# Fitting a nanobody to ribosomal protein uL22

The binder covers a largely helical surface of the bacterial large ribosomal subunit protein uL22, where hydrophobic side chains lie among polar and charged ones.

Target sequence: MQATAILKYIHLSPQKGRLVADQIRGLPVAQALEVLQFSGKKAAGPLRKAVESAIANAEHNEGADVDELRIASVCVDHGPTTKRWRARAKGRVARIKKRTSHITVTVSDVEKASSKKAETGKDKQENK

Starting nanobody sequence: EVQLVESGGGLVQAGGSLRLSCVASGIIDDSHTMAWYRQPPGNERDWVATIFRKFTLYADSVKGRFTVSRDNAKNTLYLQMNSLEPEDTATYYCWDMDRNIWGQGTLVTVSS

This is the structural model for those sequences.
């Protein structure tokens, strides 16, 4: 089974988000949360919330065992860039771009080796 | 401004138990992710446990011995520590991860 959570419009550059996302990809969710908690990076907070939401979705929707969940995928995509005007000096205004990201986290319990070690010769035969 | 105050630390023999409390001056309900960290003498802070919504997660070194819980009505986070070992000696900190606020810590000393 797998479950997904999406956090949109996060004030975080996608590049910084991907650096942290790479650290947790493939980990058991408990270990992923530990990594994020130790990180200290700005991206760790939003990624933590996304992982937490994915865990909750997996349990709520599928009754999944949290101890069996792993980070199946983590994507940090570009969101809209917000343009803002900011005072730099009295009587002058400078344009500022604020980048945003969309964070998508998928958790799954299917990463257990048992499903990948399924018996060869399962029924794939055509009927003739 | 929310503040966190830990208590319940002290000296305990190996194999003993302690329960730490972390009282918040503001609301810490199920929407808040709370954690316990510990700092052994002369070392960096280590993660101990996290609670968010109804889920609890533990470091491998404490799994099965420690239990984190919260009482939303009292705005209090708990850490029940059983089967304490000398390696558990540390200052224990409560962390509200959503507000990025730490408590001042409570010292736990486990003697052999």
């Amino acid at each position: 089974m797998q479950a997904t959570a999406i956090l949109k419009y996060i004030h975080l550059s996608p590049q910084k988000g991907r650096l942290v996302a790479d650290q947790i990809r493939g980990l058991p969710v408990a270990q992923a949360l530990e990594v994020l908690q130790f990180s200290g990076k700005k991206a760790a907070g939003p990624l933590r919330k996304a992982v937490e939401s994915a865990i909750a979705n997996a349990e709520h929707n599928e009754g999944a065992d949290v101890d069996e969940l792993r980070i199946a995928s983590v994507c940090v995509d570009h969101g809209p860039t917000t343009k803002r005007w900011r005072a730099r000096a009295k009587g002058r205004v400078a344009r500022i771009k604020k980048r945003t990201s969309h964070i998508t986290v998928t958790v799954s319990d299917v990463e257990k080796a048992s499903s990948k070690k399924a018996e060869t010769g399962k029924d794939k035969q055509e009927n003739k | 401004e929310v503040q966190l105050v830990e208590s319940g630390g002290g000296l305990v023999q190996a194999g003993g138990s302690l329960r730490l409390s972390c009282v918040a001056s503001g609301i810490i309900d199920d929407s808040h992710t709370m954690a316990w960290y510990r700092q052994p003498p002369g070392n960096e802070r280590d993660w101990v446990a996290t609670i968010f919504r109804k889920f609890t997660l533990y470091a491998d070194s404490v799994k099965g011995r420690f239990t984190v819980s919260r009482d939303n009505a009292k705005n209090t986070l708990y850490l029940q520590m059983n089967s304490l070992e000398p390696e558990d000696t540390a200052t224990y900190y409560c962390w509200d991860m959503d507000r990025n606020i730490w408590g001042q810590g409570t010292l736990v000393t486990v003697s052999s």

All structures and binding changes here are computed predictions, not laboratory measurements. Each design edits the baseline, the best binder so far. Edited residues always belong to the binder, and numbering runs sequentially along each chain rather than by an antibody scheme.

## 1. Positions 52 and 55

In CDR2, Phe52 packs against target Leu33, Glu52 and Ile55, and Phe55 against target Ile55, Ala56, Glu59 and Val66. Would tryptophan in place of Phe52, with isoleucine in place of Phe55, be expected to beat the baseline?

Probably not; it falls short. No reliable pose emerges, so contacts cannot explain why.

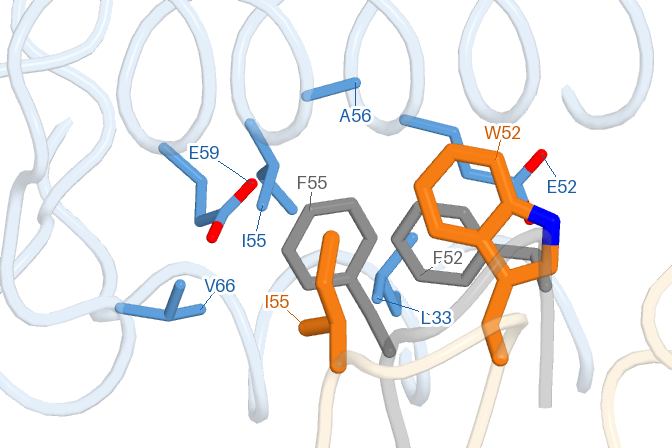
Trp52 and Ile55 near target Leu33, Ile55 and Ala56, with old side chains gray, new ones orange and target residues blue. Each close-up shows one of several predicted models, with close polar atoms joined by dashes; some don't hold up in repeat predictions, and the text doesn't count them.

## 2. Positions 52 and 55

At those same contacts, is leucine in place of Phe52, with tyrosine in place of Phe55, predicted to enhance affinity, reduce it or be neutral?

To reduce it. The pose is again uncertain, and neither edit can be singled out.

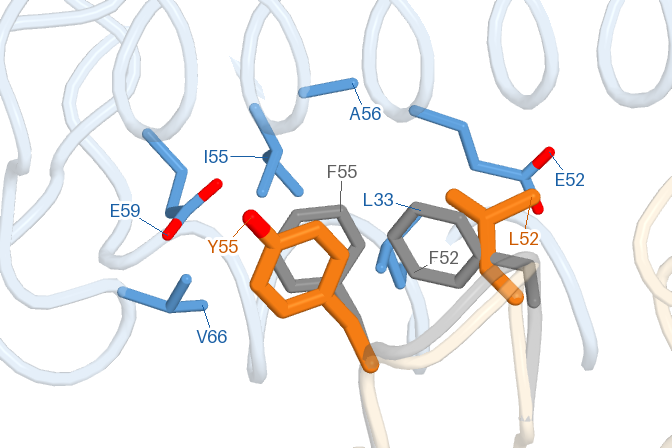
Leu52 and Tyr55 laid onto the earlier pose, near target Leu33, Ile55 and Glu59.

## 3. Position 55

Phe55 spans target Ile55, Ala56, Glu59 and Val66. Does valine in place of Phe55, alone, damage the modelled interface?

No, predicted binding benefits greatly, and this becomes the baseline. Val55 touches only target Ile55 and Ala56. Binder Lys54 loses its salt bridge to target Glu59, while binder Lys63 gains one to target Asp67. A smaller side chain may let the nanobody settle more comfortably.

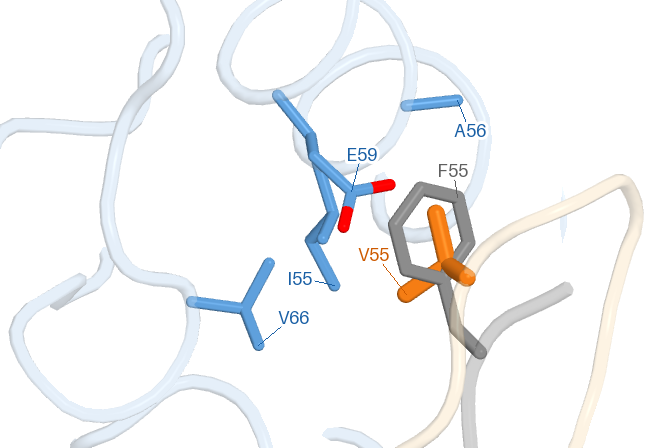
Valine in place of Phe55, near target Ile55, Ala56, Glu59 and Val66.

## 4. Positions 33 and 52

Thr33 in CDR1 hydrogen-bonds to target Arg48 and Glu52, and Phe52 rests on target Leu33, Glu52 and Ile55. Is predicted binding better with asparagine in place of Thr33 and tyrosine in place of Phe52?

No, far worse. Without a trustworthy pose, the cause stays open.

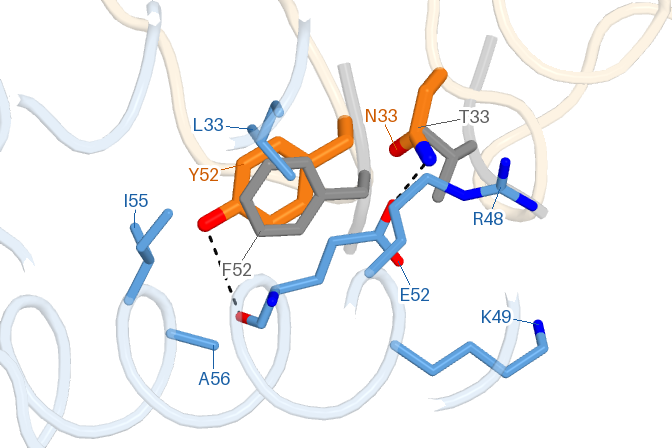
Asn33 and Tyr52 near target Leu33, Arg48 and Glu52.

## 5. Positions 53 and 97

Arg53 hydrogen-bonds to target Ser53 and touches target Ala56. Met97 in CDR3 packs against target Gln37 and Arg48, bonding to both through its backbone. Would aspartate in place of Arg53, with tyrosine in place of Met97, be expected to outdo the baseline?

Probably not; it falls far short. Asp53 only grazes target Ala56. Tyr97 bonds to the backbone of target Ala44 and Gly45 but gives up methionine's backbone bonds, and binder Trp95 leaves target Phe38. Either edit could be responsible.

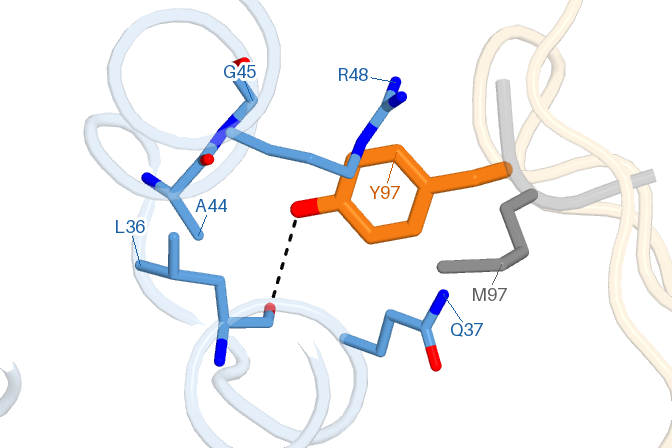
Tyrosine in place of Met97, near target Gln37, Ala44, Gly45 and Arg48.

## 6. Positions 33 and 56

Thr33 bonds to target Arg48 and Glu52, while Thr56 skims target Val66. How does predicted affinity respond to valine in place of Thr33 and asparagine in place of Thr56?

It drops sharply. Asn56 stays peripheral. Val33 still touches target Glu52 but makes neither hydrogen bond, and binder Met97 loses its bond to target Arg48. Valine has threonine's shape without its hydroxyl, making that group the likely, though not isolated, loss.

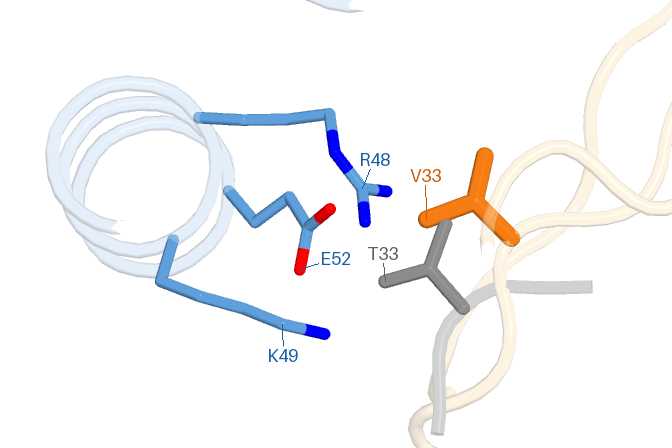
Valine in place of Thr33, near target Arg48, Lys49 and Glu52.

## 7. Position 97

Met97 holds target Gln37 and Arg48. Does tryptophan in place of Met97 harm the modelled interface?

Yes, binding likely suffers. Trp97 packs against target Gly45 and Arg48 without the backbone bonds. As with tyrosine here, binder Tyr37 gains a bond to target Gln37 while binder Trp95 leaves target Phe38. A bulky ring probably displaces the loop.

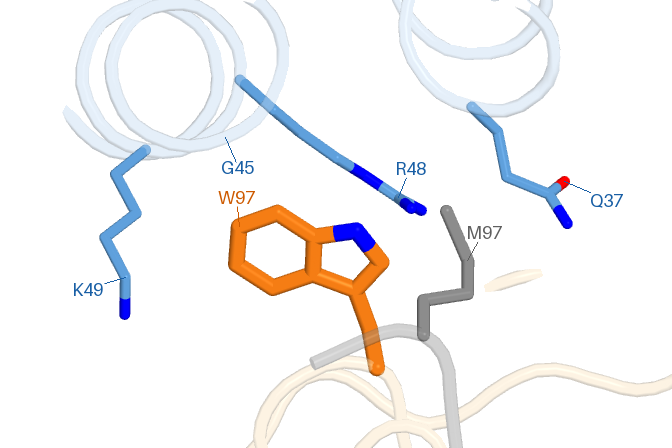
Tryptophan in place of Met97, near target Gln37, Gly45 and Arg48.

## 8. Positions 53 and 95

Arg53 contacts target Ser53 and Ala56, and Trp95 lies against target Gln37 and Phe38. Is predicted binding better with leucine in place of Arg53 and tyrosine in place of Trp95?

Yes, better, and both edits join the baseline. Leu53 packs against target Ala56. Tyr95 keeps tryptophan's partners and adds a hydrogen bond to target Gln37, while binder Trp102 reaches target Phe38. Both pairings suit their chemistry, but the credit cannot be divided.

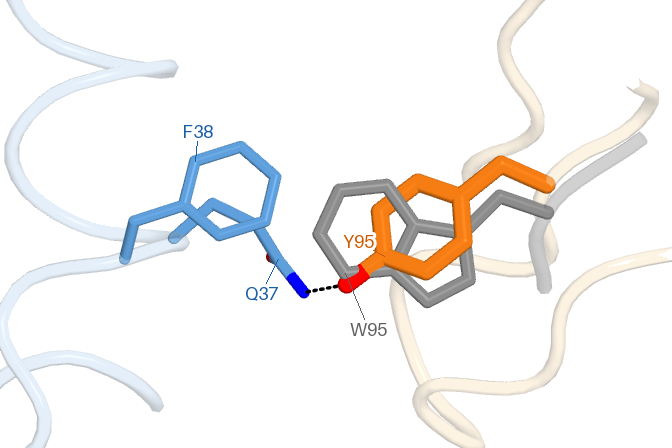
Tyrosine in place of Trp95, near target Gln37 and Phe38.

## 9. Positions 57 and 97

Leu57 packs against target Ala30 and Val66, and Met97 against target Gln37 and Arg48. Would tyrosine in place of Leu57, with asparagine in place of Met97, be expected to beat the baseline?

Probably not; it falls short. The pose shifts, with Tyr57 meeting target Leu33, Glu34 and Gln37, and Asn97 only brushing target Arg48. Binder Ser31 and Thr33 lose bonds to target Lys49 and Arg48, respectively, which may outweigh the new contacts.

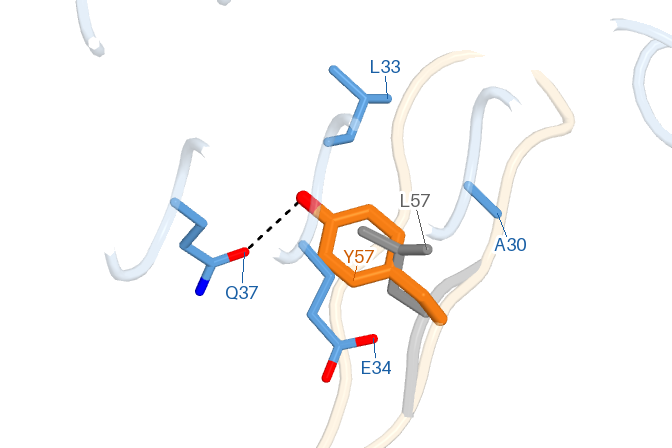
Tyrosine in place of Leu57 near target Leu33, Glu34 and Gln37, with the old binder laid onto the new pose.

## 10. Positions 56 and 98

Thr56 skims target Val66, and Asp98 forms salt bridges with target Arg48 and Lys49. Is tryptophan in place of Thr56, with glutamate in place of Asp98, predicted to be enhancing, reducing or neutral for affinity?

About neutral, so the baseline stands. Trp56 hardly engages the target. Glu98 keeps both bridges but nears the like charge of target Glu52, so its extra length seems to offer nothing.

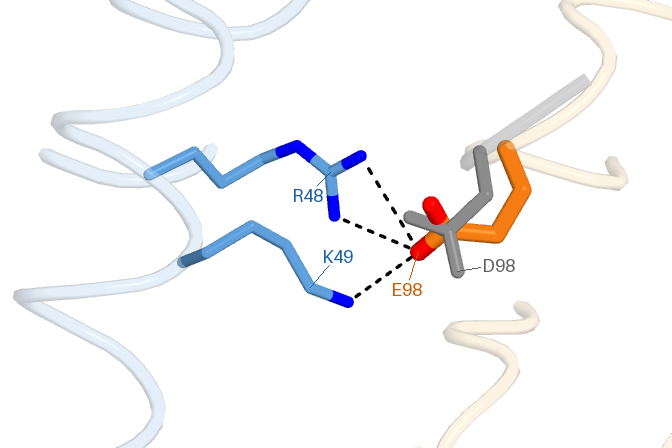
Glutamate in place of Asp98, near target Arg48 and Lys49.

## 11. Positions 32 and 100

His32 has no steady target contact, and Asn100 grazes target Gln37. Do tyrosine in place of His32 and arginine in place of Asn100 damage the modelled interface?

No, binding likely benefits, and both are carried forward. Arg100 packs against target Gln37 and hydrogen-bonds to its backbone, although binder Val55 leaves target Ile55. Arginine's reach is a plausible explanation. Tyr32 makes no steady contact but could help indirectly.

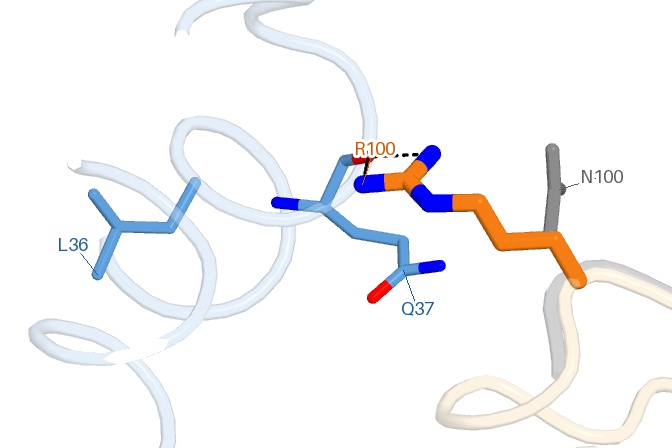
Arginine in place of Asn100, near target Leu36 and Gln37.

## 12. Positions 54 and 98

Lys54 brushes target Glu59 and His60, and Asp98 bridges target Arg48 and Lys49. Is predicted binding better with valine in place of Lys54 and glutamate in place of Asp98?

No, worse. Val54 scarcely meets the target, and Glu98 keeps its bridges but again approaches target Glu52. Binder Phe52, Leu53 and Met97 each lose a contact. Glutamate's earlier neutral pairing casts suspicion on valine, without proving it responsible.

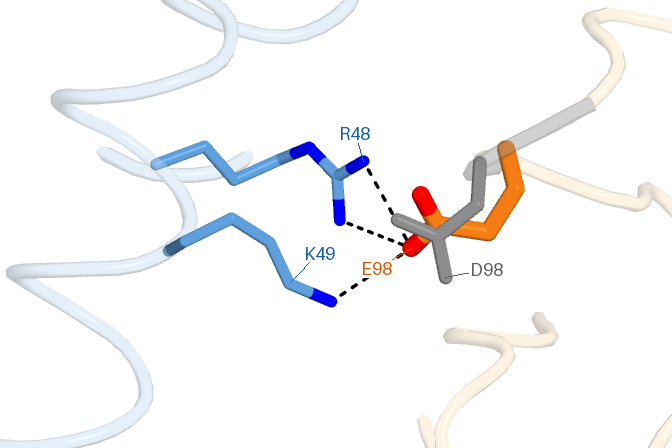
Glutamate in place of Asp98, beside target Arg48 and Lys49.

## 13. Positions 31 and 33

Ser31 bonds through its backbone to target Lys49, and Thr33 bonds to target Arg48 and Glu52. Would alanine in place of Ser31, with phenylalanine in place of Thr33, be expected to surpass the baseline?

Probably not; it falls far behind, with no dependable pose. A large nonpolar ring may suit this charged site poorly, but no contacts confirm that.

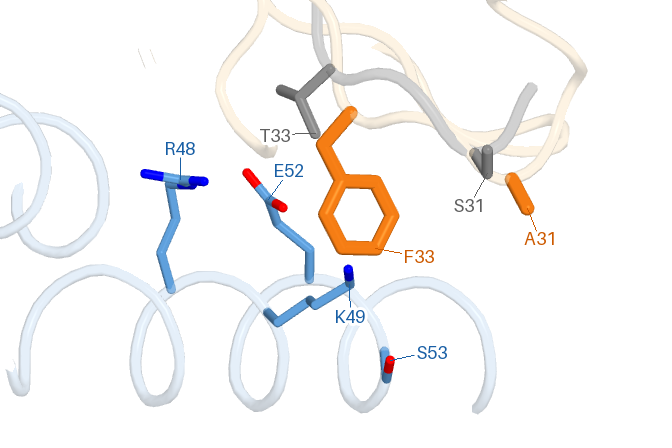
Ala31 and Phe33 near target Arg48, Lys49 and Glu52.

## 14. Position 55

Val55 rests on target Ala56. Does arginine in place of Val55 raise predicted affinity, lower it or leave it unchanged?

It lowers it greatly. Arg55 keeps that contact and adds a salt bridge to target Glu59, but binder Arg100 loses its packing on target Gln37. A long side chain here may unsettle the wider interface, despite the complementary charge.

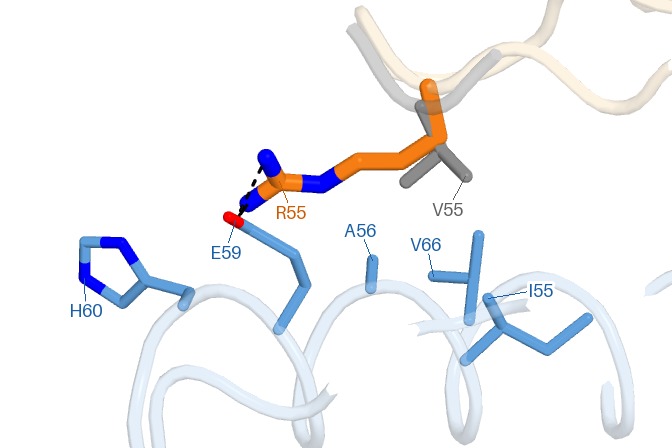
Arginine in place of Val55, near target Ala56 and Glu59.

## 15. Positions 55 and 57

Val55 touches target Ala56, and Leu57 touches target Ala30 and Val66. Does phenylalanine in place of both Val55 and Leu57 hurt the modelled interface?

Yes, binding likely suffers badly. Phe55 regains its original partners, and Phe57 packs against target Val29, Ala30, Ile55 and Val66. Yet binder Ser31, Thr33 and Phe52 each lose a contact. Added bulk may pry the neighboring region loose, consistent with design 3.

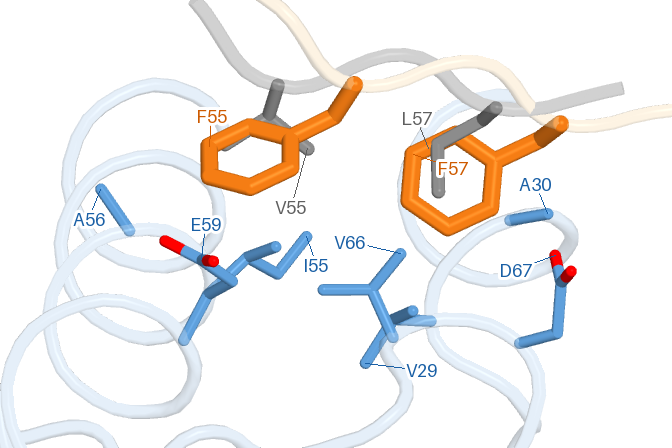
Phe55 and Phe57 near target Val29, Ala30, Ile55, Ala56 and Val66.

## 16. Positions 53 and 97

Leu53 packs against target Ala56 and now bonds through its backbone to target His60. Met97 holds target Gln37 and Arg48. Is predicted binding better with arginine in place of Leu53 and leucine in place of Met97?

No, worse. Arg53 only skims target Ser53 and Ala56. Leu97 preserves the packing but keeps only the bond to target Arg48. Binder Tyr37 and Trp47 also leave target Glu34 and Ala30, respectively. Either edit may loosen the fit.

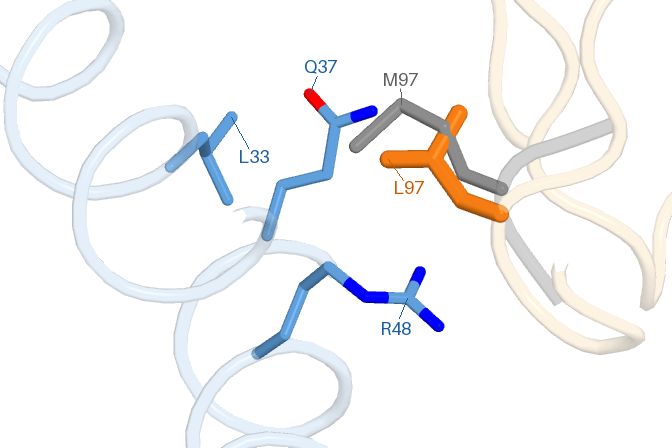
Leucine in place of Met97, near target Leu33, Gln37 and Arg48.

## What this target wants from a binder

Design 11 is the overall best, carrying Tyr32, Leu53, Val55, Tyr95 and Arg100. It is predicted to bind far better than the start, with a confidently modelled interface.

Final sequence: EVQLVESGGGLVQAGGSLRLSCVASGIIDDSYTMAWYRQPPGNERDWVATIFLKVTLYADSVKGRFTVSRDNAKNTLYLQMNSLEPEDTATYYCYDMDRRIWGQGTLVTVSS

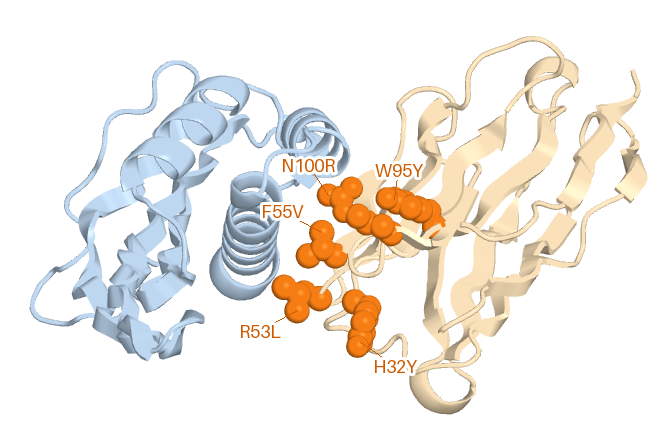
The final complex, with the target pale blue, the binder pale orange and side chains that differ from the start as orange spheres.

At target Arg48, Lys49 and Glu52, the predictions favor a small hydroxyl side chain, binder Thr33, and a short acidic one, binder Asp98. Flexible binder Met97 packs between target Gln37 and Arg48 while keeping its backbone bonds. Around target Gln37 and Phe38, they favor aromatic packing and hydrogen-bond donors, supplied by binder Tyr37, Tyr95, Arg100 and Trp102.

Along the target's hydrophobic patch, the predictions favor binder Phe52 with the aliphatic Leu53, Val55 and Leu57, and binder Lys63 pairing with target Asp67 at the edge. The clearest preference is compact valine at binder position 55, though many others rest on paired edits.

The predictions disfavor phenylalanine or arginine at binder position 55, large rings at 97, and every design that replaces binder Thr33 or Phe52. Extra local contacts tend not to help when established ones are lost elsewhere.